Researcher: How does a small helical binder grip a surface where charged side chains lie among hydrophobic ones, beside a largely polar loop? That is the problem posed by this site on a DUF2541 family protein from Pantoea.

The target sequence is: MLKKIILITSLIGLSAPAFAATQCGPFNLRTDKSGWFSVNGERAKTQKITFSKEKGDYANATVKLLVKNSKAPGMVDMELTNLEGKGLLRAQIVRTSQSQIRIRGLYDCEPAK

The starting 68-residue minibinder is: QHLTKSDYQFLQYFMQKMEEEDPEEAYLKFMYNLEEQEKESKNPERRARAKLLMKYLRKEFERFIAQQ

Folding the sequences together gives this model.
């Protein structure tokens, strides 16, 4: 039996999504296969991802999301900051007047089940 | 369809945000927010106001971008 060993047997799994589902207080964040974010099952309207180290390194990234507000007509502006795998989520109701009260939340993030 | 004083103040607030932030980011935040109000508000006058303000907000954004 001829044994020409090909060292490329470990290529399987390199295509897996990089962002693990994450719980930040009341918000569950996850991505689909294309890398688009959803919050509590609601697909973000816009997203902007900035990597502070290597591209695709979600342990060192800032993710800005605009998602529909589930409690009232309007949008929520969210910013997930991951530094060395430690995540913090800032969430605030989008204001469209100076008289509208500011509603903000700040949440430590953990791996989701 | 006439803009109220409150509506002009809203548009001025939006224009200020375009200068303080990324103009496209400000535009999308305001537009999606108004779109949700148009679709989901229980008050028909608020829905109509949201639709009207979306029209003017788009015009102001296009003017701002054209001047860049």
């Amino acid at each position: 039996m001829l044994k020409k060993i090909i060292l490329i047997t470990s290529l399987i799994g390199l295509s897996a999504p990089a962002f693990a589902a994450t719980q930040c207080g009341p918000f569950n964040l996850r991505t689909d296969k294309s890398g688009w974010f959803s919050v509590n099952g609601e697909r973000a309207k816009t997203q902007k991802i900035t990597f502070s180290k290597e591209k695709g390194d979600y342990a060192n990234a800032t993710v800005k999301l605009l998602v529909k507000n589930s409690k009232a007509p309007g949008m929520v502006d969210m910013e997930l900051t991951n530094l060395e795998g430690k995540g913090l989520l800032r969430a605030q109701i989008v204001r469209t007047s100076q008289s509208q009260i500011r509603i903000r939340g700040l949440y430590d993030c953990e791996p989701a089940k | 369809q006439h803009l109220t004083k409150s509506d002009y103040q809203f548009l001025q607030y939006f224009m200020q945000k375009m200068e303080e932030e990324d103009p496209e980011e400000a535009y999308l935040k305001f537009m999606y927010n108004l779109e949700e109000q148009e679709k989901e508000s229980k008050n028909p006058e608020r829905r109509a106001r949201a639709k009207l303000l979306m029209k003017y907000l788009r015009k102001e954004f296009e003017r701002f971008i054209a001047q860049q």

Modeller: All structures and binding effects here are computed predictions, not laboratory measurements. The binder's second helix lies across target strands carrying L66, M75 and V94, edged by lysines and D77. Its first helix meets the target loop from R95 to Q98. Each step makes swaps in the best binder so far, the parent sequence.

Researcher: What is the expected binding outcome of Y13R?

Modeller: Probably greatly diminished binding. Y13, in the first helix, rests against target S97 and Q98, and with arginine the binder has no reliable placement. A flexible cation may be a poor substitute for a ring near target R95.

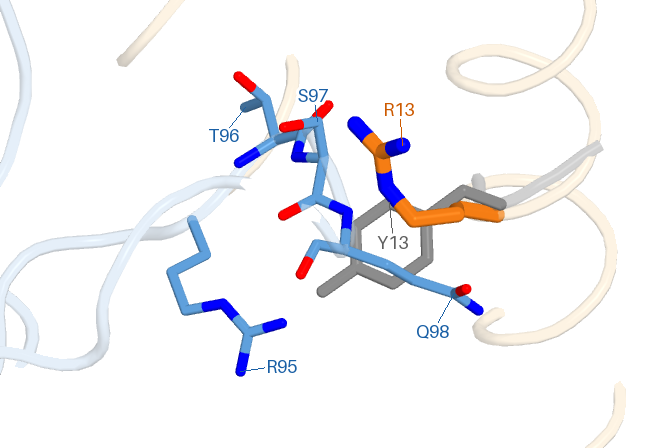
Y13R laid onto the earlier pose by target R95 to Q98, with the old side chain gray, the new one orange and target residues blue. The close-ups each come from a single predicted structure, whose polar contacts are dashed; only those that persist from model to model count as bonds in the text.

Researcher: Would K29R+Y32Q bind any differently from the parent sequence?

Modeller: Yes, more weakly, by prediction. In the second helix, K29 touches target L66 and V94 and pairs with D77, while Y32 covers target K45, T46, L66 and M75. The variant's position is uncertain. Losing the broad ring may matter, but this step cannot separate the swaps.

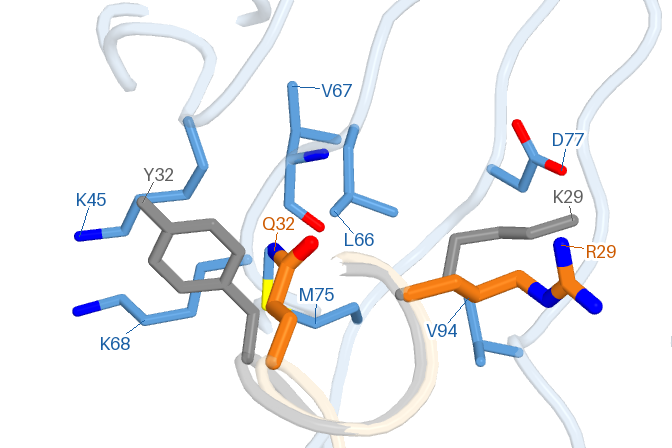
K29R+Y32Q laid onto the earlier pose, near target K45, L66, M75, D77 and V94.

Researcher: Does binding get worse or better with N33L+E36D?

Modeller: Much worse, the prediction says, with no dependable pose. Binder N33 hydrogen-bonds to the backbone of target M75, and binder E36 reaches target K68 and G74. Leucine's side chain cannot make that bond and aspartate is shorter, so either could be responsible.

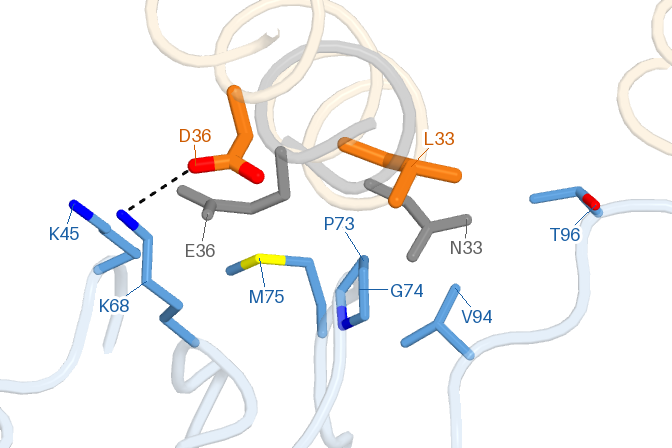
N33L+E36D with target K68, G74, M75 and V94.

Researcher: What does Y13F do to affinity?

Modeller: It raises predicted affinity, and F13 is carried forward. Without its hydroxyl, the ring touches target R95 and T96 as well as S97 and Q98. A better fit to the loop may outweigh binder N33 losing its backbone bond. Binder E40 also gains a salt bridge to target K68.

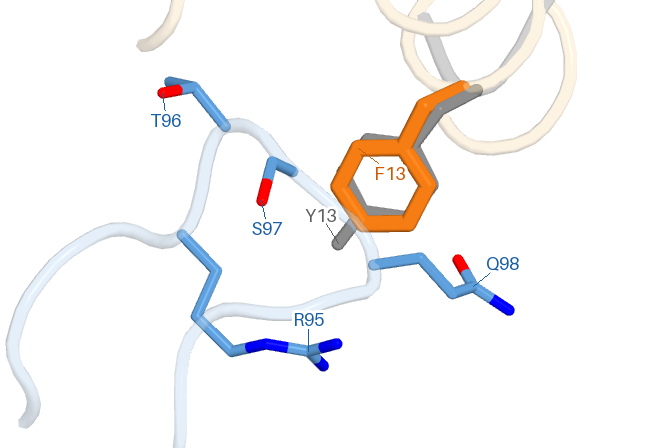
Y13F beside target R95, T96, S97 and Q98.

Researcher: What outcome is expected from F10A?

Modeller: Greatly improved binding is expected, so A10 joins the parent sequence. In the first helix, F10 presses on target T96, whereas alanine only grazes it. Binder N33 gains contact with target G74 and M75 and bonds to the V94 backbone, though the E40 salt bridge goes. Removing bulk may let the neighbouring helix settle better.

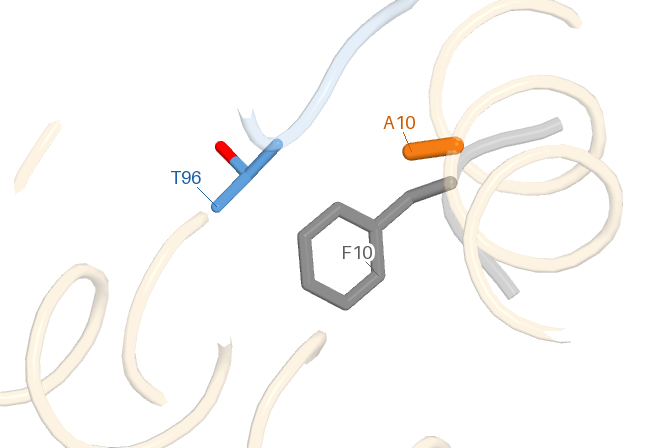
F10A beside target T96.

Researcher: Would K29R+L57S bind any differently?

Modeller: Yes, more strongly in the model, and both swaps are kept. R29 lies on target L66 and V94 without lysine's salt bridge to D77. Position 57, in the third helix, has no lasting target contact either way. Binder N33 now bonds to target T96 and the M75 backbone in place of the V94 backbone. That may help, but neither swap can take sole credit.

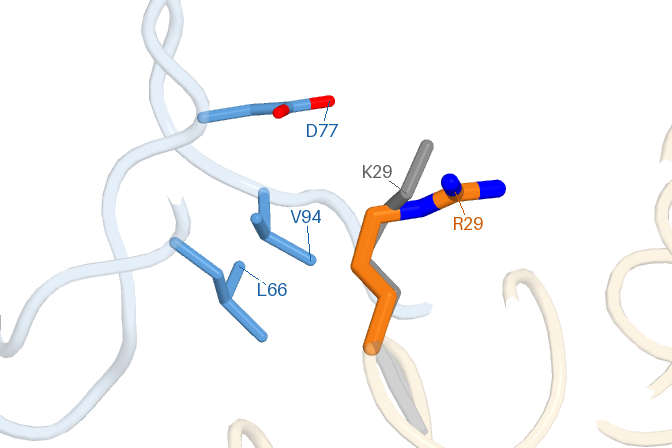
K29R with target L66, D77 and V94.

Researcher: Is binding worse or better with E36V?

Modeller: Much worse, as modelled. Valine still touches target K68 and G74 but trades M75 for P73, and binder N33 loses its hydrogen bonds. A long acidic side chain probably suits the neighbourhood of that lysine better than a short, branched one.

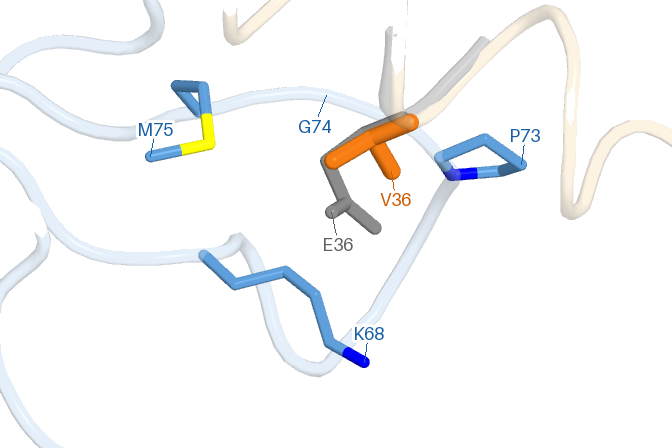
E36V with target K68, P73, G74 and M75.

Researcher: What does going back with F13Y do to affinity?

Modeller: It reduces computed affinity. The ring keeps target T96 to Q98 but loses R95, and binder N33 and Q37 both lose hydrogen bonds to target T96. The hydroxyl may disturb how the binder sits on this loop.

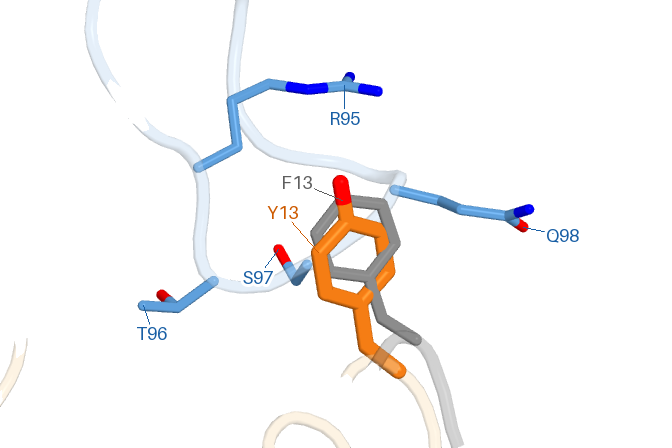
F13Y beside target R95 to Q98.

Researcher: What is the expected outcome of F13Y+R29K?

Modeller: Probably sharply diminished binding. K29 regains its salt bridge to target D77 but leaves V94. Y13 keeps the loop contacts here, yet the same bonds to target T96 disappear. The predicted loss exceeds that of F13Y alone, suggesting that arginine is preferable at 29, at least alongside Y13.

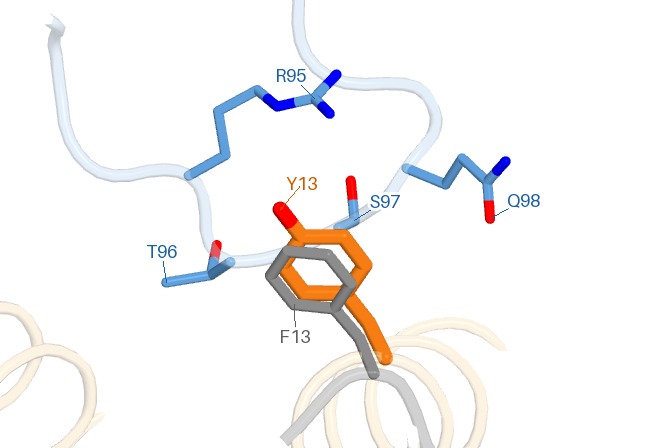
The F13Y swap of F13Y+R29K, beside target R95 to Q98.

Researcher: Would N33D bind differently from the parent sequence?

Modeller: Yes, far more weakly, by prediction. Aspartate merely touches target T96, giving up asparagine's bonds to that residue and the M75 backbone. Binder Q37 also loses its hold on target P73 and T96. The likely cause is that an amide can donate hydrogen bonds and a carboxylate cannot.

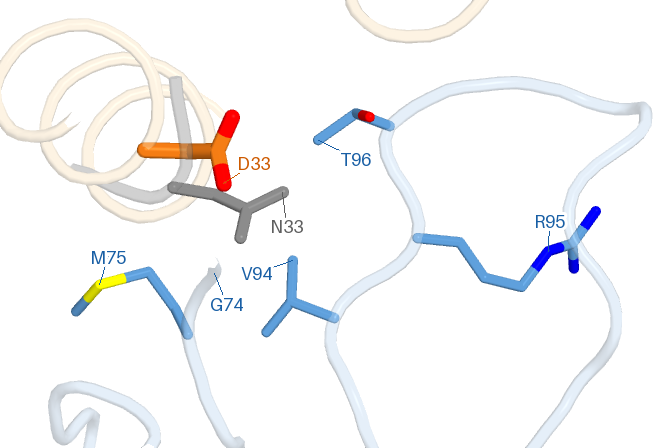
N33D with target G74, M75, V94, R95 and T96.

Researcher: Does Y32D make binding worse or better?

Modeller: Far worse in the prediction, with no convincing docked arrangement. Tyrosine spans target K45, T46, L66 and M75. Small, charged aspartate presumably cannot cover the hydrophobic part of that patch, even with a lysine nearby.

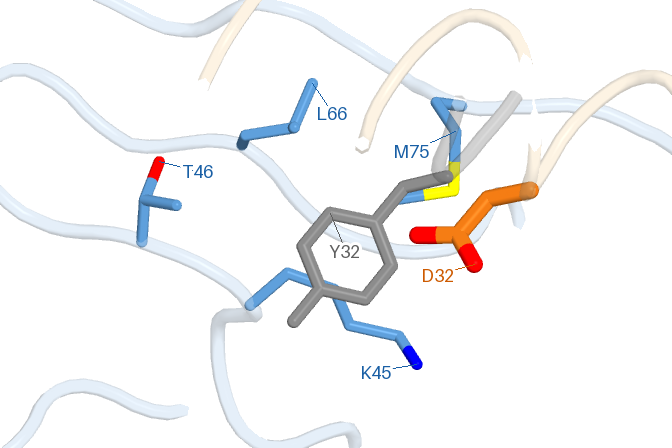
Y32D with target K45, T46, L66 and M75.

Researcher: How does F30Q affect affinity?

Modeller: It cuts predicted affinity steeply. F30, in the second helix, leans on target T96, and with glutamine the binder cannot be placed with confidence. That contact alone does not establish why.

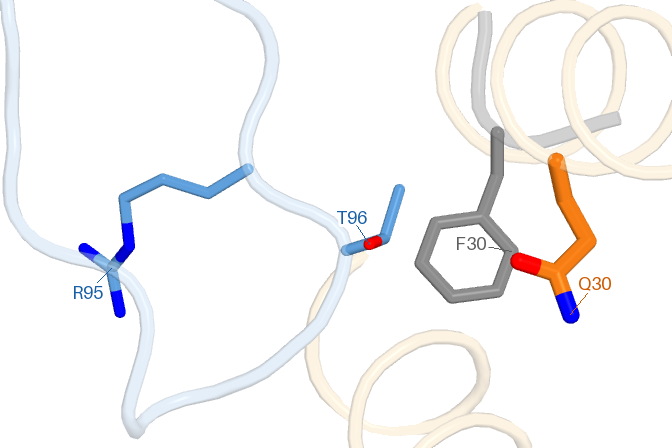
F30Q near target R95 and T96.

Researcher: What should we expect from E36K?

Modeller: Greatly diminished binding is expected, with no trustworthy pose. Glutamate lies against target K68, G74 and M75, so reversing its charge plausibly brings repulsion from K68.

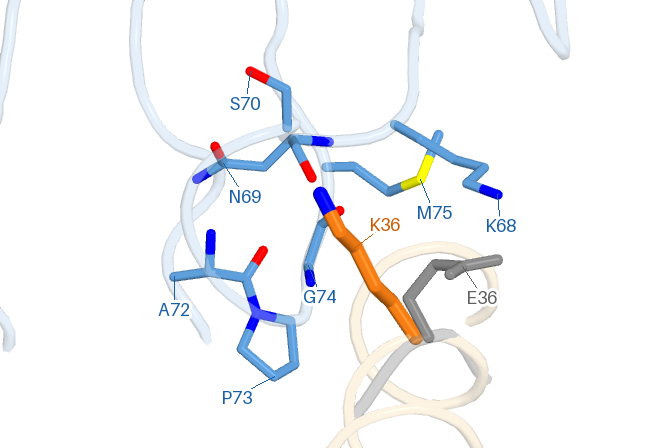
E36K laid onto the earlier pose, near target K68, P73, G74 and M75.

Researcher: Would F13S bind any differently?

Modeller: Yes, much more weakly, as computed. Phenylalanine lies along target R95 to Q98, while the serine variant finds no clear placement. Although polar, this loop seems to favor a broad ring over a small polar group.

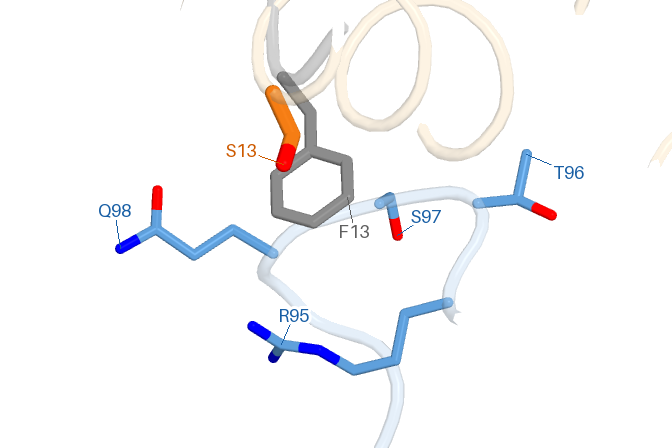
F13S laid onto the earlier pose, beside target R95 to Q98.

Researcher: Does binding get worse or better with F13M+E25R?

Modeller: Much worse, according to the model, and the binder sits differently. M13 makes no persistent contact. Binder E25's salt bridge to target K64 is gone, and R25 instead pairs with target E110, near K86 and D108. Either swap could have dislodged the original pose.

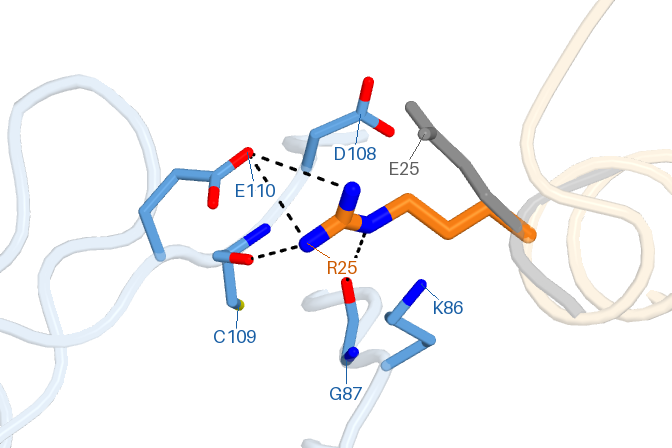
E25R with the old binder laid onto the new pose, near target K86, G87, D108, C109 and E110.

Researcher: What does Q37H do to affinity?

Modeller: It lowers predicted affinity a great deal. Histidine still touches target P73 but loses the hydrogen bond to T96, as does binder N33. Glutamine's flexible amide may reach where the ring cannot.

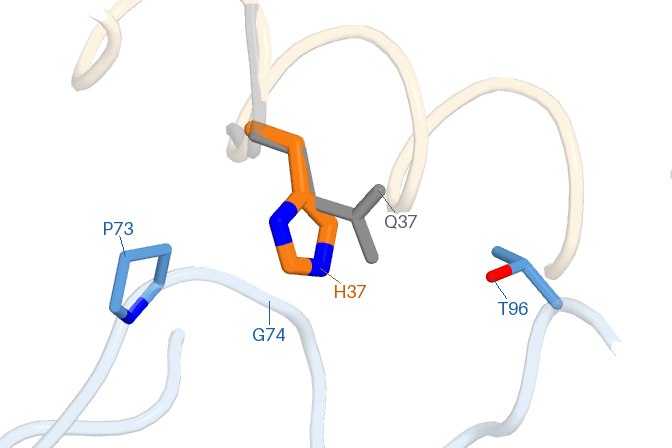
Q37H with target P73, G74 and T96.

Researcher: What is the expected outcome of F30N?

Modeller: Probably about unchanged binding, so the parent sequence keeps F30. Asparagine gives up the contact with target T96 at little predicted cost, suggesting that it is dispensable. The contacts do not explain why glutamine fares so much worse.

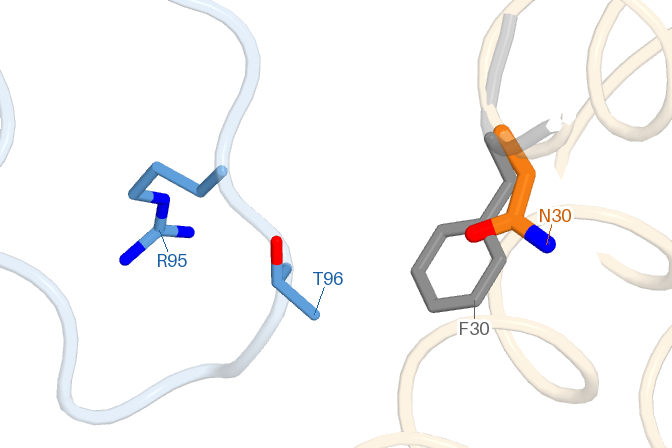
F30N near target R95 and T96.

Researcher: Would L28R bind differently from the parent sequence?

Modeller: Yes, far more weakly in the prediction, with no well-defined pose. L28, in the second helix, touches target T46. Arginine may spoil that packing or bring positive charge too near target K45.

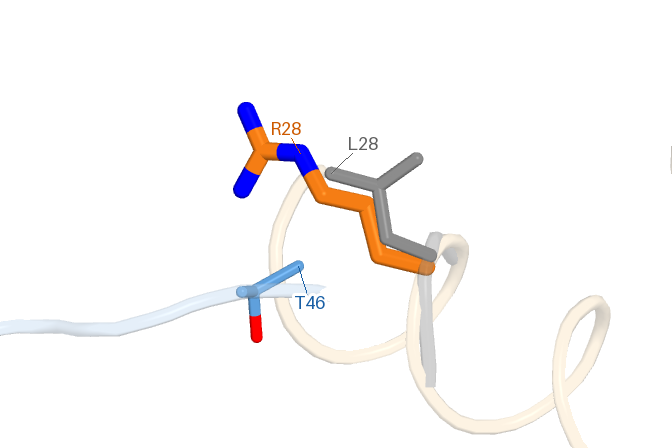
L28R laid onto the earlier pose, beside target T46.

Researcher: Which design comes out best overall?

Modeller: The one carrying F10A+Y13F+K29R+L57S, which has a confidently modelled interface and is predicted to bind far better than the start.

Its sequence is: QHLTKSDYQALQFFMQKMEEEDPEEAYLRFMYNLEEQEKESKNPERRARAKLLMKYSRKEFERFIAQQ

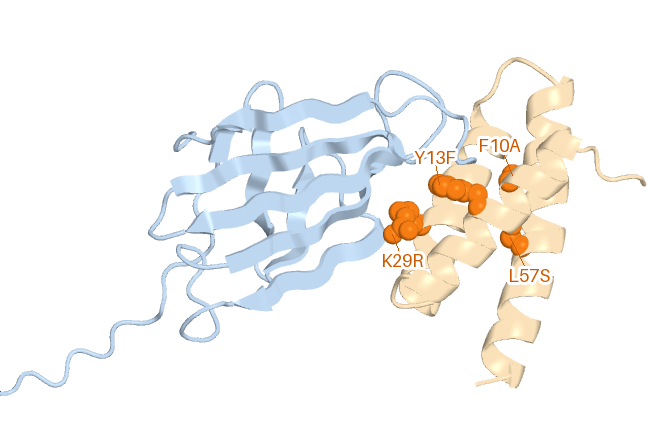
The whole final complex, with the target pale blue, the binder pale orange and side chains that differ from the start as orange spheres.

Researcher: So what does this target want from a binder?

Modeller: On the first helix, the predictions favor small alanine at 10 beside target T96, and phenylalanine at 13 along target R95 to Q98. On the second, they favor the amides N33 and Q37 bonding to target T96, with N33 also reaching the target's M75 backbone. They favor Y32's ring over target L66 and M75, acidic E36 beside target K68, and L28 against target T46. Binder R29 appears preferable to lysine despite the lost salt bridge, while the contributions of binder E25 and S57 are not isolated.

The predictions disfavor a bulky ring at binder position 10, tyrosine or serine at 13, and positive charge at 13, 28 or 36. They also disfavor aspartate at 32 or 33, glutamine at 30, valine at 36 and histidine at 37. Despite the site's many lysines, added negative charge seems no substitute for close packing and well-placed hydrogen bonds.